Mutating a nanobody against a MoaD/ThiS family protein

The target was a MoaD/ThiS family protein from Alphaproteobacteria, with this sequence: MSLTLLFLGRLEDVAGAPALSLDVERPLGFAEIAERLEPRLAVALSSGNVRVALNGSLAGTGDWIAGDGDELAFLPPVSGG

The binder, numbered sequentially rather than by an antibody scheme, began as this nanobody: QVQLQESGGGLVQPGGSLRLSCAASGSISGYNLVGWYRQAPGKQREQVATIANSHRKFYADSVKGRFTISRDNAKNTVYLQMNSLKPEDTAVYYCNAENTSSSVPEYDSWGQGTQVTVSS

The predicted pose of the binder on its target:
Amino acid sequence: MSLTLLFLGRLEDVAGAPALSLDVERPLGFAEIAERLEPRLAVALSSGNVRVALNGSLAGTGDWIAGDGDELAFLPPVSGG
Amino acid sequence: QVQLQESGGGLVQPGGSLRLSCAASGSISGYNLVGWYRQAPGKQREQVATIANSHRKFYADSVKGRFTISRDNAKNTVYLQMNSLKPEDTAVYYCNAENTSSSVPEYDSWGQGTQVTVSS
Repeated sequence: MSLTLLFLGRLEDVAGAPALSLDVERPLGFAEIAERLEPRLAVALSSGNVRVALNGSLAGTGDWIAGDGDELAFLPPVSGG
Repeated sequence: QVQLQESGGGLVQPGGSLRLSCAASGSISGYNLVGWYRQAPGKQREQVATIANSHRKFYADSVKGRFTISRDNAKNTVYLQMNSLKPEDTAVYYCNAENTSSSVPEYDSWGQGTQVTVSS
């Protein structure tokens, strides 16, 4: 019944919370998830350098789908050094 | 900005194990995300494992089940236990700490790297 989104690092500040629960009836890709989020958050997560982890596994290309019972974590990009 | 120093790299045979350590010059409890990255020659740096202050752990698919990240905030140290090593794991491994302050984020801290070579 619900997909859990986690917002790590400064993305927590953008989201206003460390996590969000979405009710989903089928697995969703990023575009459909972004449509359900507050626009400022959706824009922040759409950054090409934001990292995604599905159920603790870091996604490489972003060709993932997430649904009921899944945990999808968004990690901010690493900054230079 | 904390200074990071990696250690524990070396030459190991396939199937072997290594434990990497990342010692910080100061407290790491203020860094939400601390982790390990690696870069093989001619390749882009890739994320290997990351651990949050909540102790939530994230792994690349290629290492999940073989590597374990941990943090010891009392010792200001992050560890990467690497088991069942493969030649594909050969790379320079870098420690990283992200400052997640809500005011103005500082730059991430990076170590100088430690070489891991897996060769028969």

All structures and outcomes described here came from computation, and none was measured in an experiment.

Trial 1 made T50I and F58L in the binder's CDR2. Thr50 had only grazed target Leu75, while Phe58 lay against target Leu8, Ala53, Leu58, Ala73 and Leu75. The pair was predicted to be helpful, and the variant became the parent sequence, the base for further mutations. Ile50 rested on target Leu58 and Leu75. The binder's new Leu58 gave up target Leu8 and Ala73 but added Gly56. Aliphatic side chains plausibly suited this hydrophobic patch, although neither mutation could be credited alone.

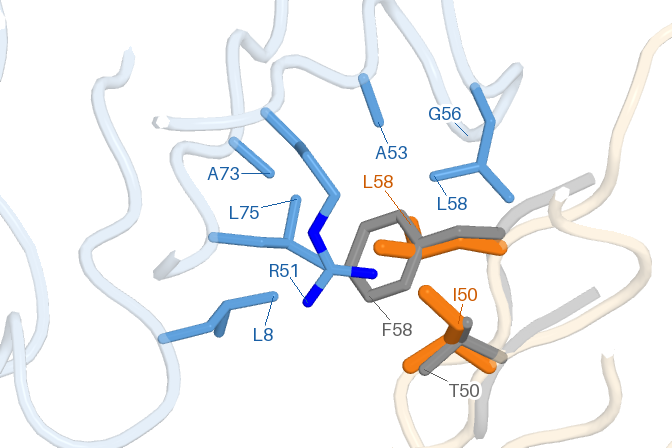
T50I and F58L are shown near target Leu8, Ala53, Leu58 and Leu75, with old side chains gray, new ones orange and target residues blue. Here and below, any dashes link polar atoms that lie close in one sampled model; the discussion ignores those that don't recur across predictions.

Trial 2 combined R56A in CDR2 with N96S in CDR3. Arg56 had formed a salt bridge with target Glu71, and Asn96 had brushed target Val78 and Ser79. The result was a large predicted loss. Neither smaller residue held a lasting contact, which suggested that reach mattered at one or both positions.

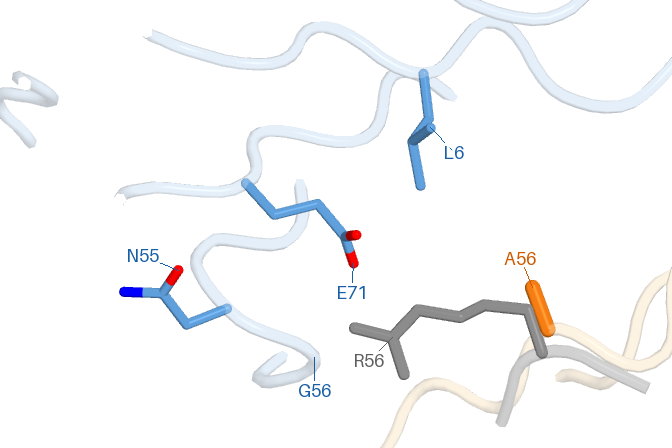
R56A is shown with target Leu6, Asn55, Gly56 and Glu71.

Trial 3 paired R56S with Y59N, both in CDR2. Arg56 had bridged to target Glu71, and the backbone of Tyr59 had hydrogen-bonded to the backbone of target Gly56 and Leu58. This variant came out far behind in the prediction. It could not be placed reliably on the target, so there were no contacts to explain the loss.

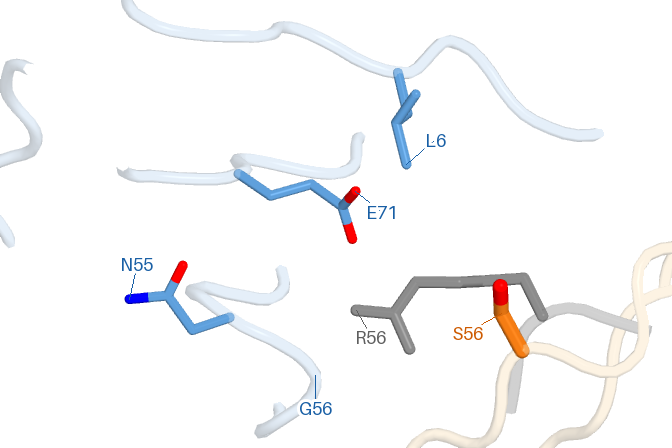
R56S is shown with target Leu6, Asn55, Gly56 and Glu71.

Trial 4 made Y59F and, in CDR3, Y107R. Tyr59 had supplied those backbone bonds, while Tyr107 had only skimmed target Ser79 and Gly80. The mutations were predicted to be harmless but brought no clear gain, so the parent sequence stayed. Phe59 kept the backbone bonds, and Arg107 leaned on target Gly80. The hydroxyl of Tyr59 therefore appeared dispensable, as one might expect of a residue that met the target through its main chain.

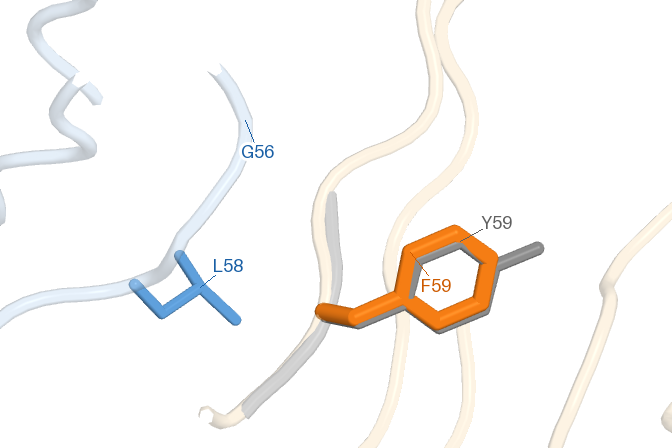
Y59F is shown beside target Gly56 and Leu58.

Trial 5 introduced L33E in CDR1 and D108E in CDR3. Leu33 had sat against target Leu8, Gly9 and Pro76. Asp108 had lain against target Ser79, hydrogen-bonding to its backbone and side chain. The pair was predicted to diminish binding. Glu33 formed a salt bridge with target Arg51, but binder Tyr37 lost its hydrogen bond to that arginine. Glu108 still touched target Ser79 but bonded to the backbone of Gly81 instead, and binder Trp110 came off target Val78. The new charge pair apparently did not repay the lost hydrophobic contacts and hydrogen bonds.

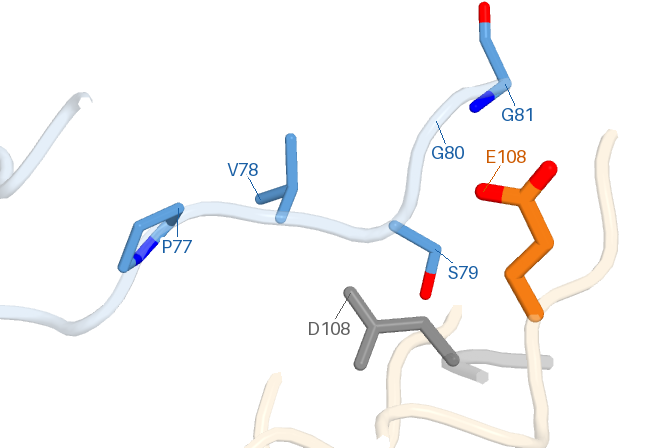
D108E is shown along the target segment from Pro77 to Gly81.

Trial 6 made R56N and L58V. Arg56 had paired with target Glu71, and binder Leu58 had covered target Ala53, Gly56, Leu58 and Leu75. A predicted loss followed. Asn56 made only glancing contact with target Leu6 and Leu8, Val58 kept just target Ala53 and Leu58, and the backbone of binder Asp108 lost its bond to target Ser79. A polar amide was probably a poor partner for leucines, and the shorter valine may also have contributed.

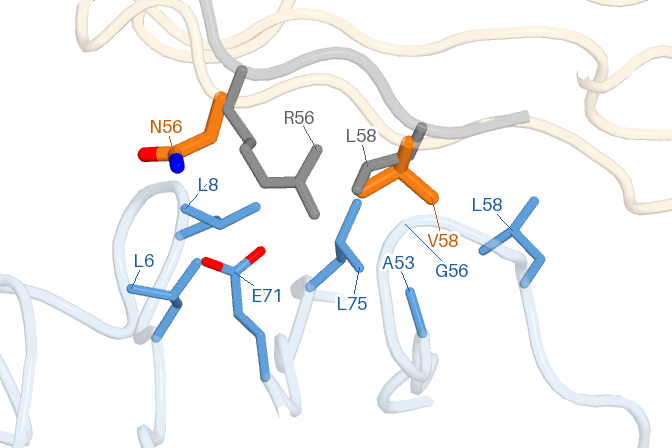
R56N and L58V are shown with target Leu6, Leu8, Ala53, Leu58, Glu71 and Leu75.

Trial 7 placed two acids in CDR3 with N96E and N99D. Asn96 had lightly touched target Val78 and Ser79, as Asn99 had target Arg10. The variant came out behind in the prediction. Glu96 settled against target Val78, but Asp99 formed no salt bridge with Arg10. Binder Asp108 lost its hydrogen bonds to target Ser79, while binder Pro105 and Trp110 picked up contacts with that serine. The rearrangement may have cost more than it returned.

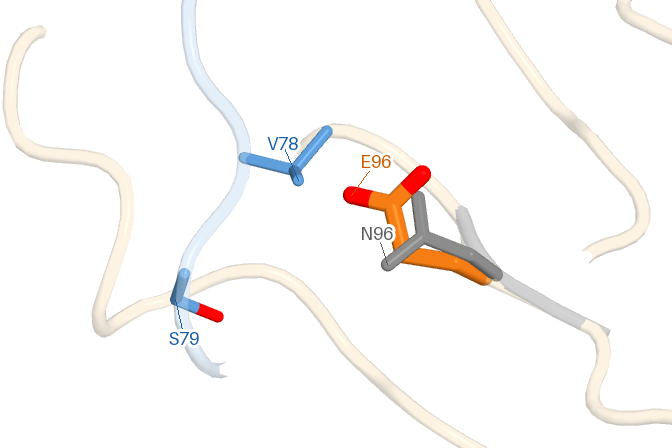
N96E is shown beside target Val78 and Ser79.

Trial 8 combined L33F with L58E. Leu33 had contacted target Leu8, Gly9 and Pro76, and binder Leu58 had occupied the patch around target Ala53 and Leu75. The pair was predicted to be very harmful. No dependable arrangement of the complex emerged. Burying a carboxylate among nonpolar residues is generally costly, and the larger ring may have been crowded, but both explanations remained conjecture.

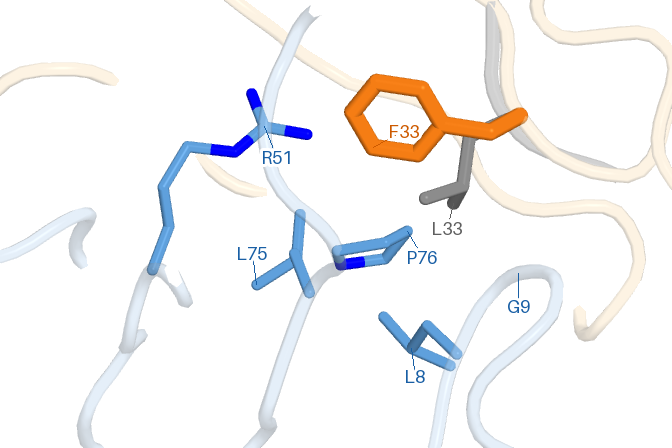
L33F, overlaid on the parent sequence's pose, is shown with target Leu8, Gly9, Arg51, Leu75 and Pro76.

Trial 9 changed neighboring residues with L58V and Y59G. Binder Leu58 had rested on target Ala53, Gly56, Leu58 and Leu75, and Tyr59 had paired with the target backbone. The prediction put this variant far behind. Val58 and Gly59 kept all those contacts, yet binder Lys64 lost its hydrogen bonds to target Ser57 and the backbone of Asn55. Glycine is flexible and generally a poor strand former, so it may have loosened this stretch of the binder.

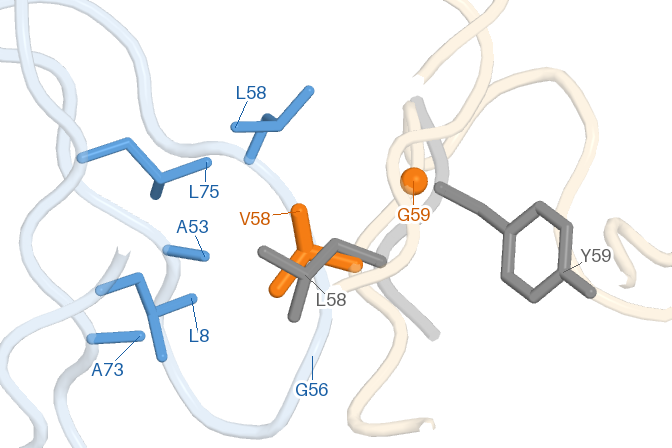
L58V and Y59G are shown with target Ala53, Gly56, Leu58 and Leu75.

Trial 10 made I50M and Y59N. Ile50 had touched target Leu58 and Leu75, and Tyr59 had bonded through its backbone to target Gly56 and Leu58. The predicted loss was large. The binder's placement was too uncertain to yield contacts. Both this trial and trial 3 contained Y59N, which cast suspicion on removing the aromatic ring without isolating it as the cause.

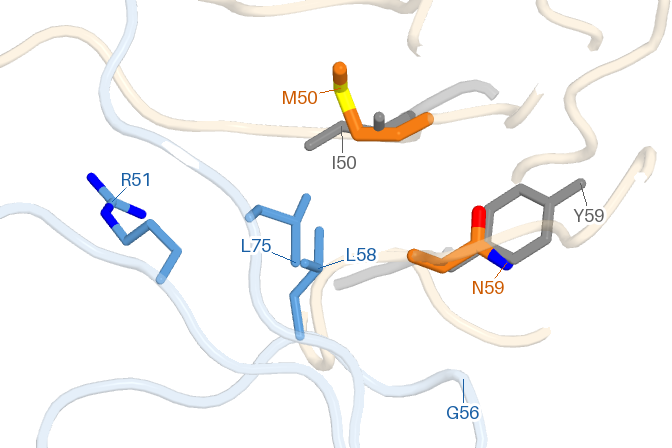
I50M and Y59N are shown with target Arg51, Gly56, Leu58 and Leu75.

Trial 11 made I50P and Y59F, again replacing the isoleucine against target Leu58 and Leu75 and the backbone-paired tyrosine. These mutations were predicted to diminish binding greatly. Both new residues kept their predecessors' contacts, but binder Tyr37 and Gln47 lost hydrogen bonds to target Arg51, and binder Asp108 lost its backbone bond to target Ser79. Since Y59F had been tolerated in trial 4, proline was the likelier cause, perhaps because its ring and missing amide hydrogen distorted the strand.

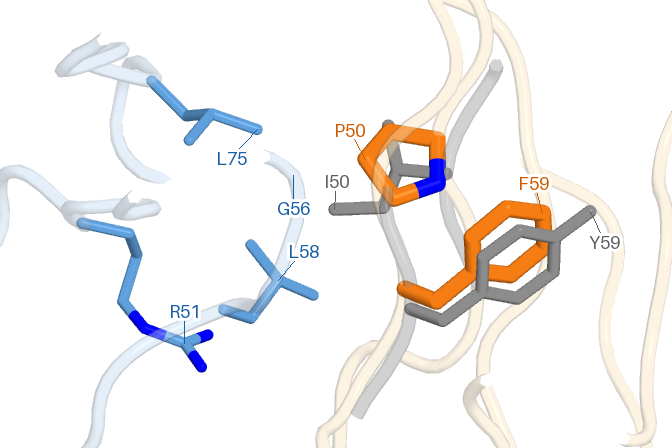
I50P and Y59F are shown with target Arg51, Gly56, Leu58 and Leu75.

Trial 12 combined I50T, a return to the starting residue, with R56L. Ile50 had lain against target Leu58 and Leu75, and Arg56 had held the salt bridge to target Glu71. The pair was predicted to boost binding, and this variant became the parent sequence. Thr50 retained target Leu75, while Leu56 traded the salt bridge for contact with target Leu8. Farther away, binder Arg45 gained hydrogen bonds to the backbone of target Ser79 and Gly80, and binder Asn96 settled on target Val78. Bonds from binder Lys64 to target Asn55 and from the Asp108 backbone to target Ser79 were lost. The salt bridge was evidently replaceable, and leucine probably profited from covering nonpolar surface, though its effect was not separated from that of I50T.

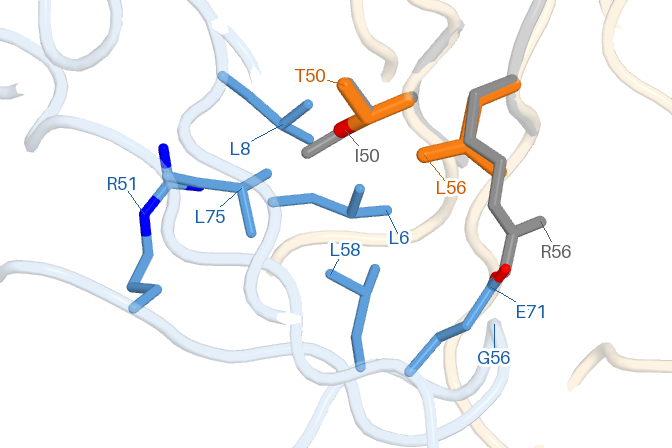
I50T and R56L are shown with target Leu6, Leu8, Leu58, Glu71 and Leu75.

Trial 13 made N32D in CDR1 together with N96M. In the new parent sequence, Asn32 had rested on target Gly9 and Asn96 on target Val78. The variant came out far behind in the prediction. Both contacts became marginal, binder Glu98 left target Gly9, and binder Arg45 lost its bonds to the target's C-terminal tail. Small, neutral amides may have fitted these sites better than a charge or a longer chain.

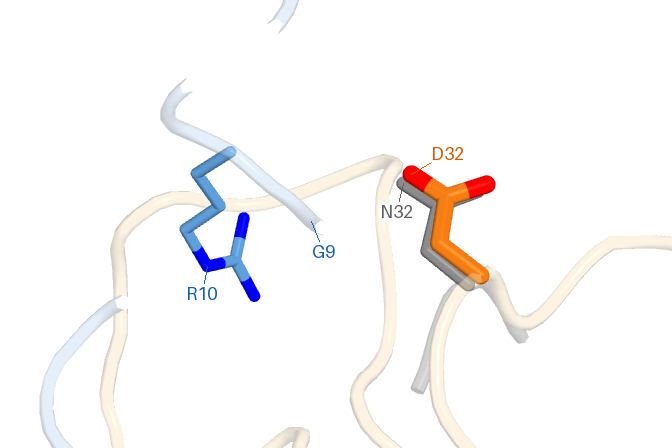
N32D is shown beside target Gly9 and Arg10.

Trial 14 paired L33E with L56Y. Both leucines had touched target Leu8, and Leu33 had also met target Gly9 and Pro76. The outcome was a large predicted loss. Glu33 again bridged to target Arg51, and Tyr56 lay against target Leu6 and Leu8, but the binder shifted. Its Tyr37 came off target Val78, and its Arg45 let go of the tail. Together with trial 5, this suggested that position 33 needed a nonpolar side chain, although the bulkier tyrosine could have shared the blame.

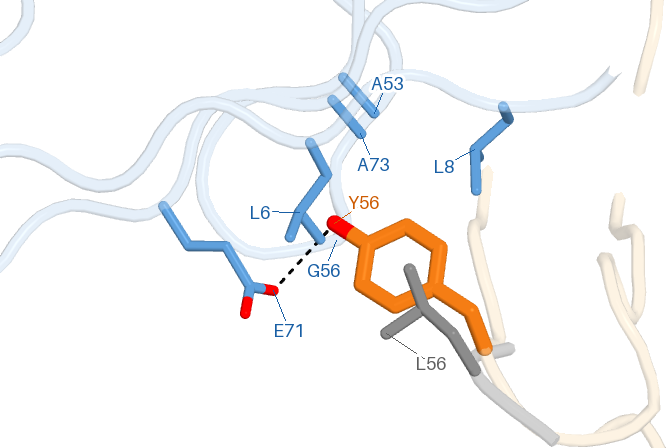
L56Y is shown with target Leu6, Leu8, Ala53, Glu71 and Ala73.

Trial 15 introduced L58I and Y59G. Binder Leu58 had covered target Ala53, Gly56, Leu58 and Leu75, next to the backbone bonds of Tyr59. The pair was predicted to be harmful. Ile58 lost only target Gly56, and Gly59 kept the bonds, so the contacts explained little. As in trial 9, the aromatic side chain may have been needed to support the binder's own structure.

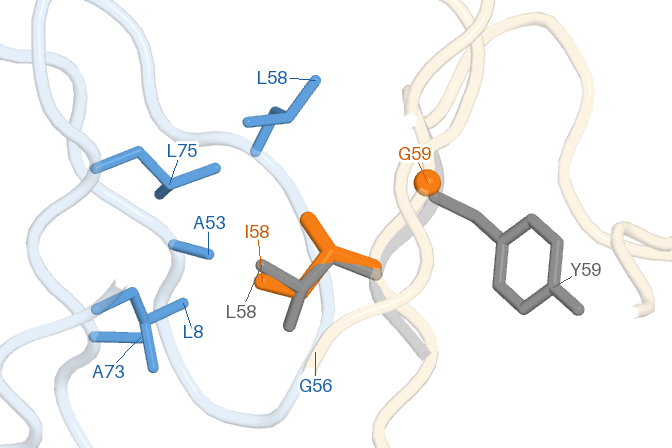
L58I and Y59G are shown with target Ala53, Gly56, Leu58 and Leu75.

Trial 16 made Y107F and D108K. In this parent sequence, Tyr107 had leaned on target Arg10, while Asp108 had touched target Val78 and hydrogen-bonded to Ser79. Binding was predicted to diminish sharply. Neither new residue stayed in contact with the target, and binder Arg45 and Asn96 lost their hold on the tail. Lysine's long, positive side chain could not accept hydrogen bonds as aspartate had, a plausible cause, though Y107F was not ruled out.

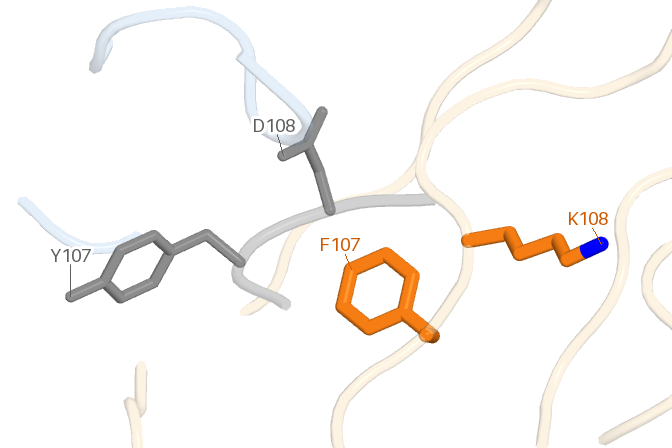
Y107F and D108K are shown with the parent binder overlaid on the variant's pose and no target residues drawn.

The best design overall came from trial 12 and had this sequence: QVQLQESGGGLVQPGGSLRLSCAASGSISGYNLVGWYRQAPGKQREQVATIANSHLKLYADSVKGRFTISRDNAKNTVYLQMNSLKPEDTAVYYCNAENTSSSVPEYDSWGQGTQVTVSS

It carried F58L and R56L, since position 50 had returned to threonine. It came out far ahead of the starting nanobody in the prediction, with moderate confidence in the modelled interface.

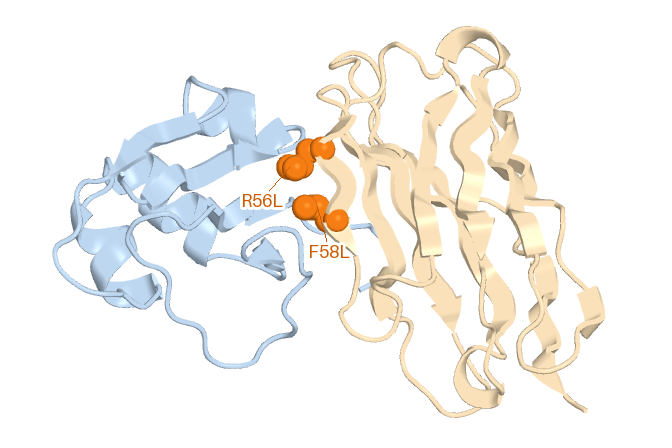
The final complex is shown with the target pale blue, the binder pale orange, and the side chains from R56L and F58L as orange spheres.

The predictions favored leucines at binder positions 33, 56 and 58, covering the nonpolar surface formed by target Leu8, Ala53, Leu58, Leu75 and Pro76. Threonine or isoleucine served at binder position 50, and tyrosine or phenylalanine at position 59, whose backbone paired with the target's. Around this center they favored keeping binder Tyr37 and Gln47 at target Arg51, Asp61 and Lys64 at target Ser57, Asn32 at target Gly9, and Glu98 at target Arg10. Binder Arg45, Asn96, Asp108 and Trp110 held the target's tail from Val78 to Gly80.

Because mutations came in pairs, the warnings were less certain for any single residue. The predictions disfavored binders with acids at positions 32, 33, 58 or 96, small side chains at 56, valine or isoleucine at 58, proline at 50, glycine or asparagine at 59, or a longer or positive residue at 108. On the whole, they favored well-fitted hydrophobic contact and a secure grip on the tail over added charges.